# Designing a minibinder for a strand edge on Lsr2

An exposed strand offers backbone hydrogen bonds, while the helix beside it mixes oily side chains with charged ones. How can one small protein suit both surfaces? That is the problem posed by this site on an Lsr2 family protein from Mycobacteriales.

Target sequence: MARKQIVQFIDDIDGSVLDDFVTVRWALGDKQYEFDTSPEHADEFYESLEKYVAVSRRADSVRQSRNSSRTAQPSRDVSVIREWARANGYEVNARGRLPAQIIEAFDAAN

Starting binder, 67 residues: SYELRRRIEELIRGYDPEVVAINGWYMARIYIENEVHILLMEADSDEEFYLKVRRWFERIMRERENQ

Co-folded model of the target and the binder:
């Protein structure tokens, strides 16, 4: 009895037989996903994600800088800076404006 | 930003990164052998995203050494 083993690479997207494949590993947040496909389909997947992300708005509690189109400023979330400052030994008020020296220290370190 | 992409390119030397910031998200596409890694992450700044990519890359390289 003759036995022959054939290894075929199958595109997870459309079930076609592939001559060449890549494993796409991608993450959304802290979740990771993977699938096997052609290099061409992997590129198309990336471009599709880019297209949809470009028209999407963030829906979580992290605010985009509202009214900051002229000032796509580095993230200046005061609460983030305040927490960083405390972790780094700076004296900061629980409320109110941050001292400029703390903001400058944060910018220099980040 | 172009500077962010250059920093990531220097970090992952020998791999072909694409990096883009779109609408409050950061995306990166990194080829490592027969794998395509696509990162889509929220970050409040270029620096925060860079640090996430560095941690991710260090983890990936560690995992490949263990295999």
């Amino acid at each position: 009895m003759a036995r022959k083993q054939i290894v075929q690479f199958i595109d997870d997207i459309d079930g076609s037989v592939l001559d060449d494949f890549v494993t796409v590993r991608w993450a959304l947040g802290d979740k990771q996903y993977e699938f096997d496909t052609s290099p061409e389909h992997a590129d198309e997947f990336y471009e599709s994600l880019e297209k949809y992300v470009a028209v999407s708005r963030r829906a979580d509690s992290v605010r985009q800088s509202r009214n900051s189109s002229r000032t796509a400023q580095p993230s200046r979330d005061v609460s983030v800076i305040r927490e960083w400052a405390r972790a780094n030994g700076y004296e900061v008020n629980a409320r109110g404006r941050l001292p400029a020296q703390i903001i400058e220290a944060f910018d220099a370190a980040n | 930003s172009y500077e962010l992409r250059r920093r990531i390119e220097e970090l992952i030397r020998g791999y072909d990164p694409e990096v883009v910031a779109i609408n409050g998200w950061y995306m990166a596409r990194i080829y490592i052998e027969n794998e395509v890694h696509i990162l889509l992450m929220e970050a409040d700044s270029d620096e925060e995203f860079y640090l996430k990519v560095r941690r991710w890359f260090e983890r990936i390289m560690r995992e490949r050494e263990n295999q």

The binder's third strand pairs with the target's strand at T23 and R25, and its first two strands reach the target's helix around Y46 and V53. All structures and binding effects here are computed, and none has been checked by experiment. Each step makes replacements in the binder, starting from the best design so far and being compared with it.

## Step 1: E35F and V36I

On the third strand, E35 forms a salt bridge with target R25, and V36 pairs with the target backbone while touching its V24. What do an aromatic ring and an extra carbon do?

Prediction: The variant scores below the start, and no reliable complex emerges. Losing the salt bridge may matter, but either replacement could be responsible.

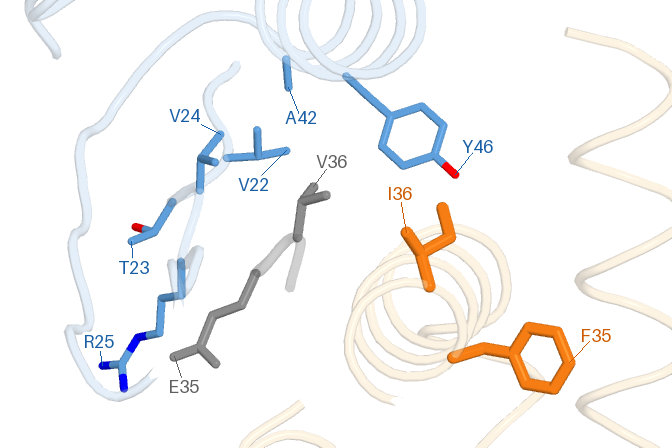
E35F and V36I on the earlier pose near target V24 and R25, with old side chains gray, new ones orange and target residues blue. Only one of the repeated predictions is pictured each time, with dashes for its possible hydrogen bonds; the text goes by what most predictions agree on, which may be fewer bonds.

## Step 2: E42Q and D44H

Third-strand E42 and loop residue D44 both form salt bridges with target R58, though E42 also lies near the negative target D60. What if both acids go?

Prediction: The pair is predicted to be neutral and is not kept. The binder shifts, and both new residues only graze the target. Lost attraction and relieved repulsion may cancel.

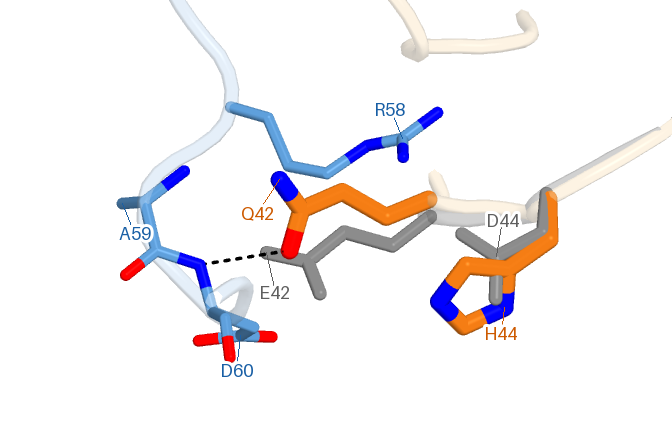
E42Q and D44H near target R58, A59 and D60.

## Step 3: I12L and R59S

In the binder's helices, I12 makes no lasting target contact and R59 only brushes target Q32. Do these positions matter?

Prediction: The variant is predicted to bind better, and both replacements carry forward. Neither new residue holds a target contact, but the pose shifts, bringing binder E18 against target Y46 and near the like-charged E50. The benefit may be indirect.

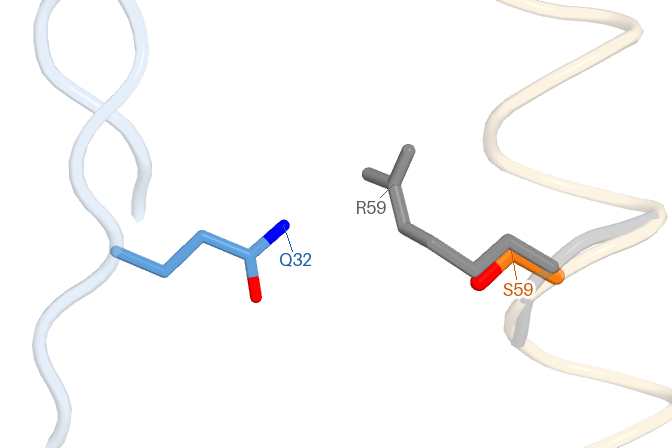
R59S near target Q32.

## Step 4: E42L

E42 still forms its salt bridge with target R58. How does a hydrocarbon side chain fare there?

Prediction: Predicted affinity is far higher, and E42L is kept. L42 has no steady target partner, and binder R29 loses its salt bridge to target D43, so the contacts do not explain the gain. Charge removal alone is a doubtful explanation, since step 2 also removes this charge.

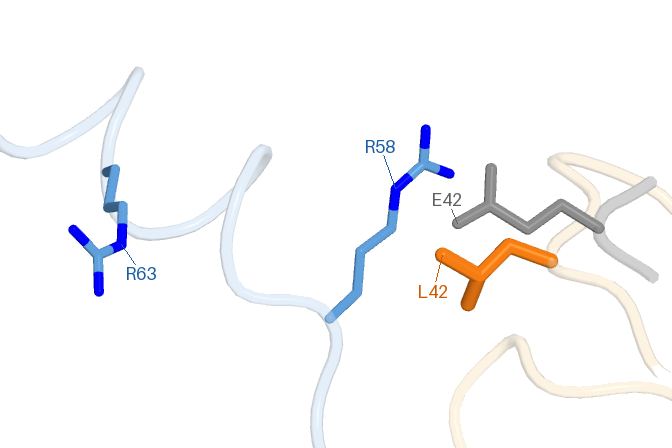
E42L near target R58 and R63.

## Step 5: I22V and N23M

First-strand I22 rests on target A54, whose backbone hydrogen-bonds with binder loop residue N23. What follows from shortening one and making the other nonpolar?

Prediction: The variant scores far below the best design so far, with no dependable pose. Methionine cannot reproduce the amide's hydrogen bond, which may compound the loss of packing from a smaller valine.

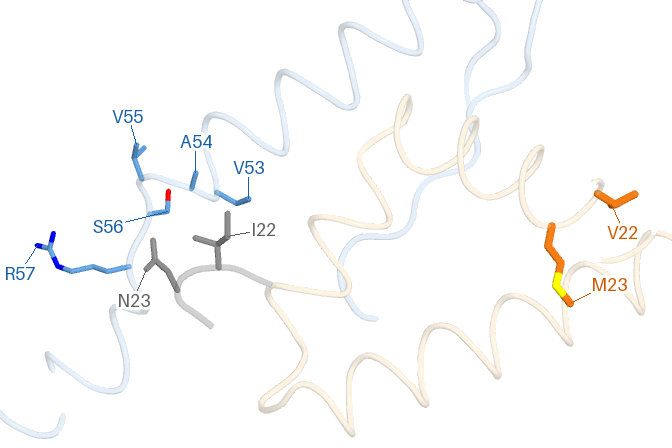
I22V and N23M on the earlier pose near target V53, A54 and S56.

## Step 6: L39M and L40A

On the third strand, L39 grazes target A27 and G29. L40 makes backbone hydrogen bonds to both and nestles against target L28 and V53. Can methionine and alanine serve?

Prediction: The pair is predicted to be strongly deleterious. M39 remains marginal, while A40 keeps the backbone bonds but loses the packing. Despite new contacts elsewhere, alanine probably leaves a hydrophobic space unfilled.

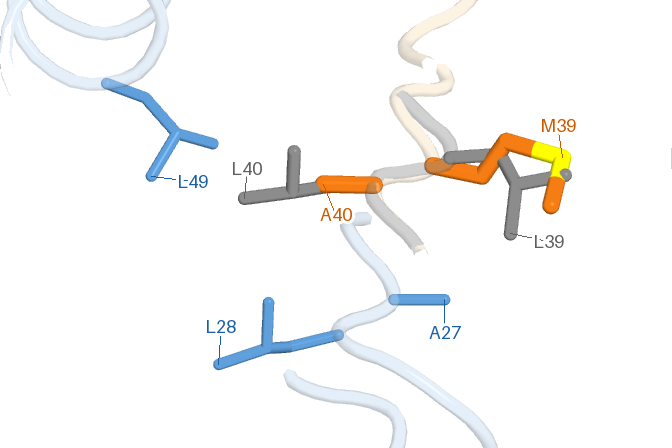
L39M and L40A near target A27, L28 and L49.

## Step 7: I22A and M27V

I22 touches target A54, and second-strand M27 lies across target Y46, L49 and E50. What happens when both shrink?

Prediction: Predicted affinity is far lower. A22 hardly reaches the helix, V27 touches target Y46 and V53, and binder L40 loses its contact with V53. Shorter side chains seem to cover this helix less well.

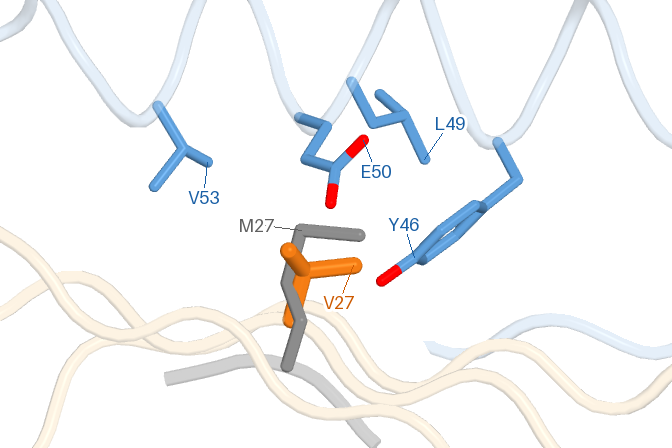
M27V near target Y46, L49, E50 and V53.

## Step 8: E35G and I38L

E35 pairs with target R25, while I38, on the same strand, bonds to the target backbone and meets its aromatic W26, F45 and Y46. How do glycine and leucine compare?

Prediction: The variant is predicted to bind far worse and cannot be placed with confidence. Glycine removes the salt bridge and may loosen the strand, while leucine may fit the rings less well.

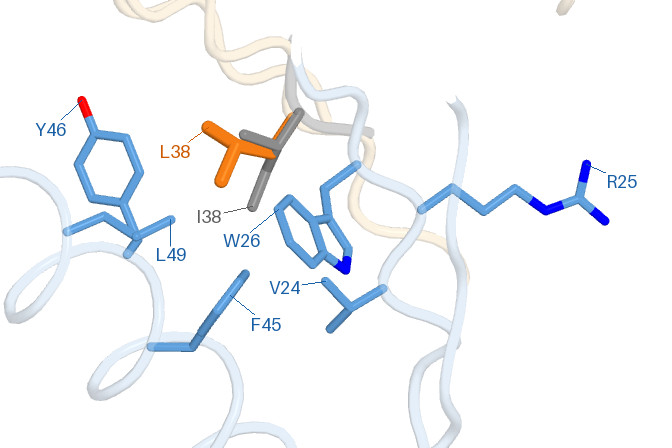
I38L near target W26, F45 and Y46.

## Step 9: N23S and L40K

N23 bonds to the backbone of target A54, and L40 sits against target L28 and V53. What do a shorter polar group and a positive charge bring?

Prediction: The variant scores far below the best design so far, and its pose is uncertain. Burying lysine among nonpolar groups is probably costly, and serine may not reach the backbone.

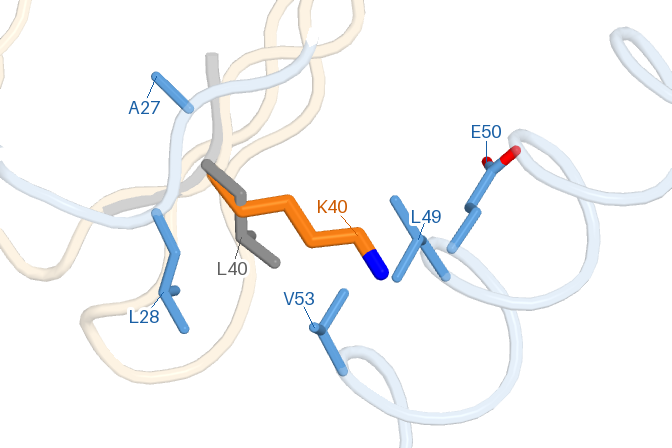
L40K on the earlier pose near target L28, L49 and V53.

## Step 10: V36L and R55E

V36 now touches target V22 and bonds to the backbone of T23 and R25. Binder R55, in the second helix, has no steady target partner. What comes of a longer side chain and a charge reversal?

Prediction: The pair is predicted to stabilize the complex and carries forward. L36 keeps the backbone bonds and reaches target V24 and A42. Binder E18 gains a hydrogen bond to target Y46, while binder V20 and I38 meet target E50 and L49, respectively. Improved packing is a plausible cause, though E55 could contribute without a steady target contact.

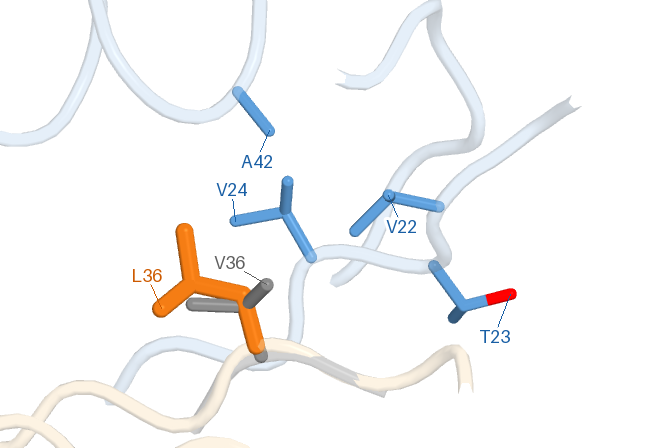
V36L near target V22, V24 and A42.

## Step 11: L36Q and I38F

L36 touches target V24 and A42, and I38 meets the target's aromatic cluster and L49. Do an amide and a ring suit these places?

Prediction: The variant is predicted to bind worse. Backbone pairing survives, but Q36 loses its packing, F38 trades target L49 for V24, and hydrogen bonds to target Y46 and D43 disappear. Glutamine may be too polar, or the ring too bulky.

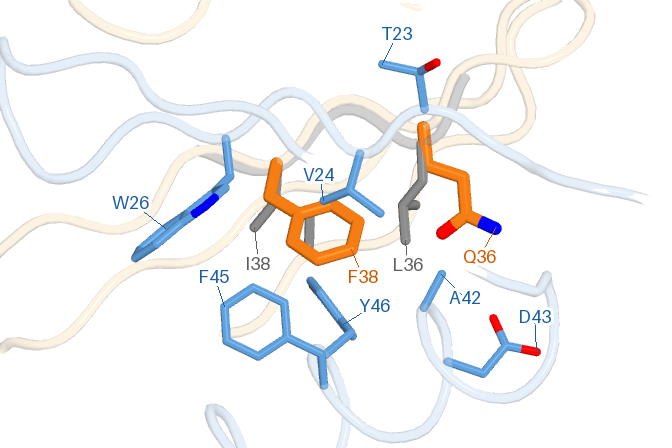
L36Q and I38F near target V24, W26, A42 and F45.

## Step 12: H37W

Third-strand H37 lies against target R25. What does a larger ring do?

Prediction: This replacement is predicted to destabilize the complex greatly. W37 still touches R25, binder L42 gains contact with target R58, and binder E18 loses its hydrogen bond to target Y46. These modest changes do not readily explain so large a drop.

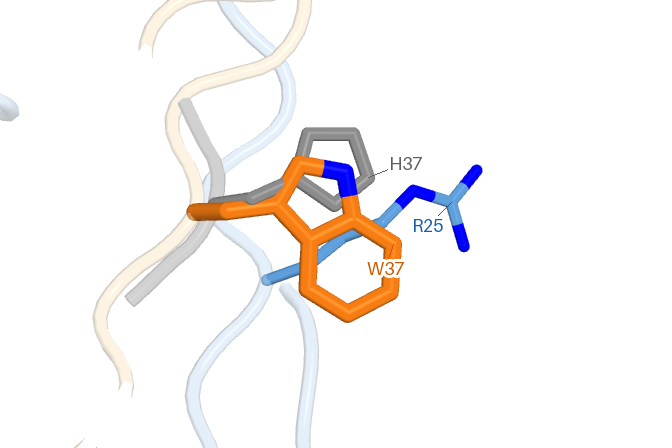
H37W beside target R25.

## Step 13: R7K and I38L

First-helix R7 has no lasting target contact, whereas I38 touches target W26, F45, Y46 and L49. How do two conservative replacements fare?

Prediction: Predicted affinity is lower. K7 stays out of contact, L38 loses target F45 and L49, and binder L40 loses target V53. Leucine matches isoleucine in size, so the position of the branch probably matters.

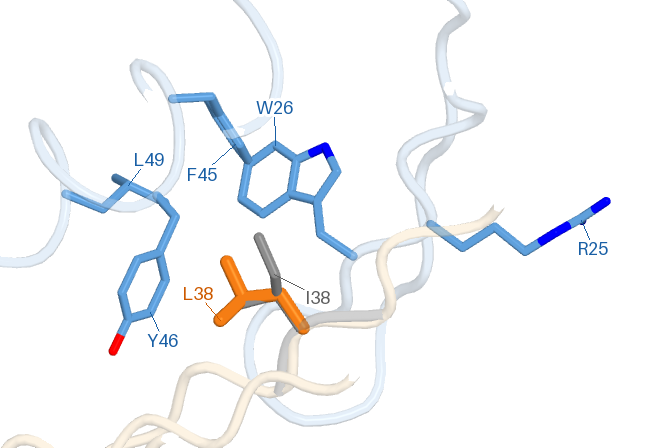
I38L near target W26, F45, Y46 and L49.

## Step 14: L40E and E63D

L40 contacts target L28 and V53, while second-helix E63 has no steady target partner. What if position 40 turns negative and the helical acid shortens?

Prediction: The pair is predicted to be strongly deleterious, with no reliable pose. Together with the alanine and lysine variants, this suggests that position 40 needs nonpolar bulk.

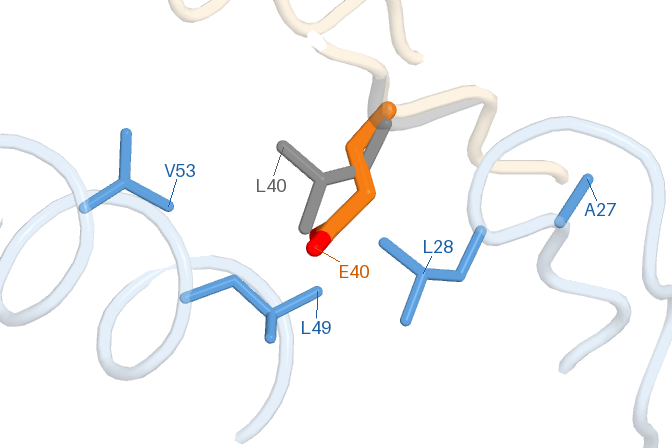
L40E on the earlier pose near target L28, L49 and V53.

## Step 15: I38Q

I38 sits among the target's aromatic rings and L49. Can glutamine take its place?

Prediction: The variant scores far below the best design so far and finds no convincing placement. The amide likely gives up water without finding hydrogen-bond partners in this oily patch.

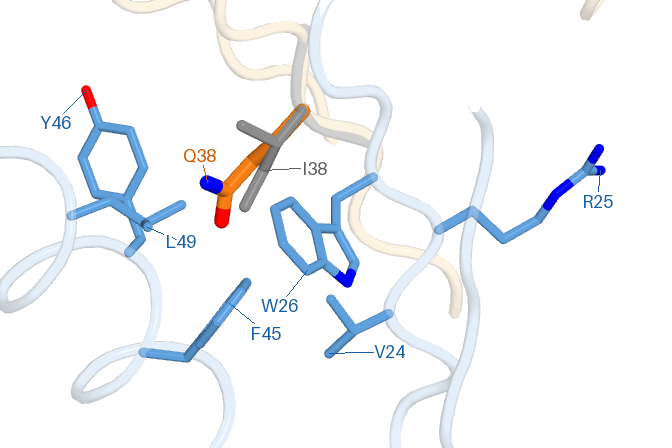
I38Q on the earlier pose near target W26, F45, Y46 and L49.

## Step 16: E18M and Y31N

First-strand E18 touches and hydrogen-bonds to target Y46, and second-strand Y31 hydrogen-bonds to target D43. What do methionine and asparagine change?

Prediction: Predicted affinity is about the same, and the pair is not kept. M18 still rests on Y46, N31 loses steady contact, and binder N23 gains a bond to the backbone of target S56. The two original bonds appear dispensable or compensated.

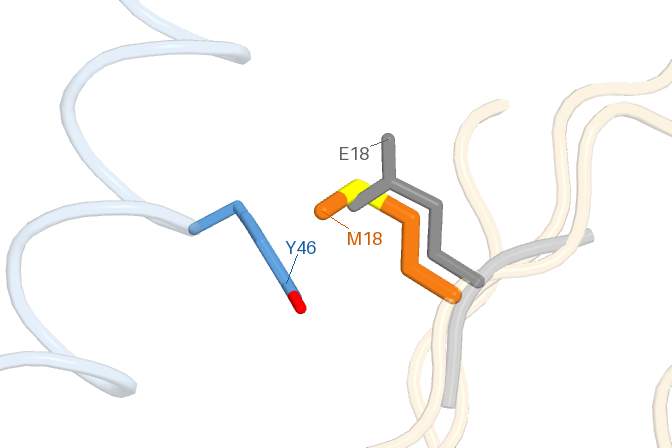
E18M beside target Y46.

## Step 17: L36I and I38L

L36 reaches target V24 and A42, and I38 meets the target's rings and L49. What if the two isomers trade places?

Prediction: The swap is predicted to bind worse. Backbone bonds persist, but I36 packs against target V22 instead, and L38 again loses target F45 and L49. Each position seems to prefer its own branching pattern.

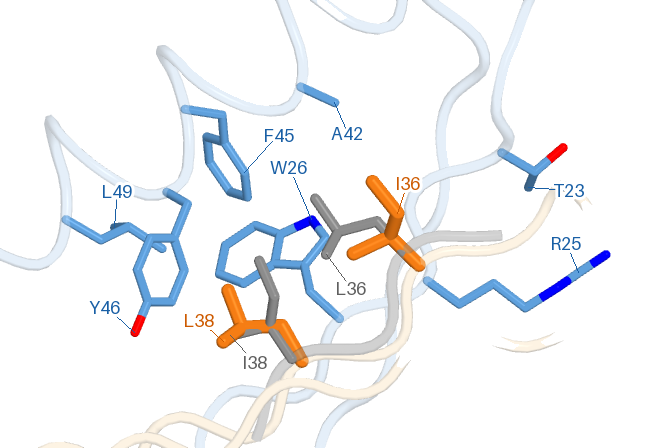
L36I and I38L near target W26, A42, F45 and L49.

## The resulting design

The best design overall carries I12L, V36L, E42L, R55E and R59S. It scores far above the start, and its interface is modelled with confidence.

Final sequence: SYELRRRIEELLRGYDPEVVAINGWYMARIYIENELHILLMLADSDEEFYLKVREWFESIMRERENQ

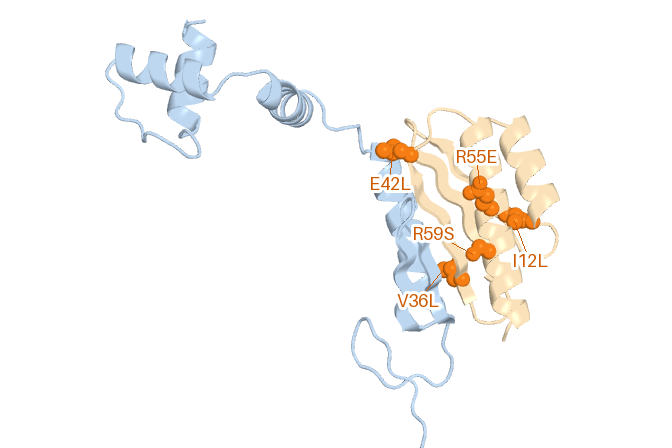
The final complex, with the target pale blue, the binder pale orange and side chains that differ from the start as orange spheres.

## What this target wants from a binder

The predictions favor a binder strand that pairs with the target backbone from T23 to G29 and carries well-shaped hydrophobic side chains: leucine at 36 for target V24 and A42, isoleucine at 38 for the aromatic cluster, and leucine at 40 for target L28 and V53. Along the target helix, they favor keeping the binder's nonpolar I22 and M27 and hydrogen-bonding N23, although these are tested only in pairs. Leucine is preferred to glutamate at binder position 42, for unclear reasons.

In the binder, the predictions argue against glutamine at 38 and tryptophan at 37. Paired replacements also caution against charge or a small side chain at 40, polarity at 36, giving up E35, and treating leucine and isoleucine as interchangeable.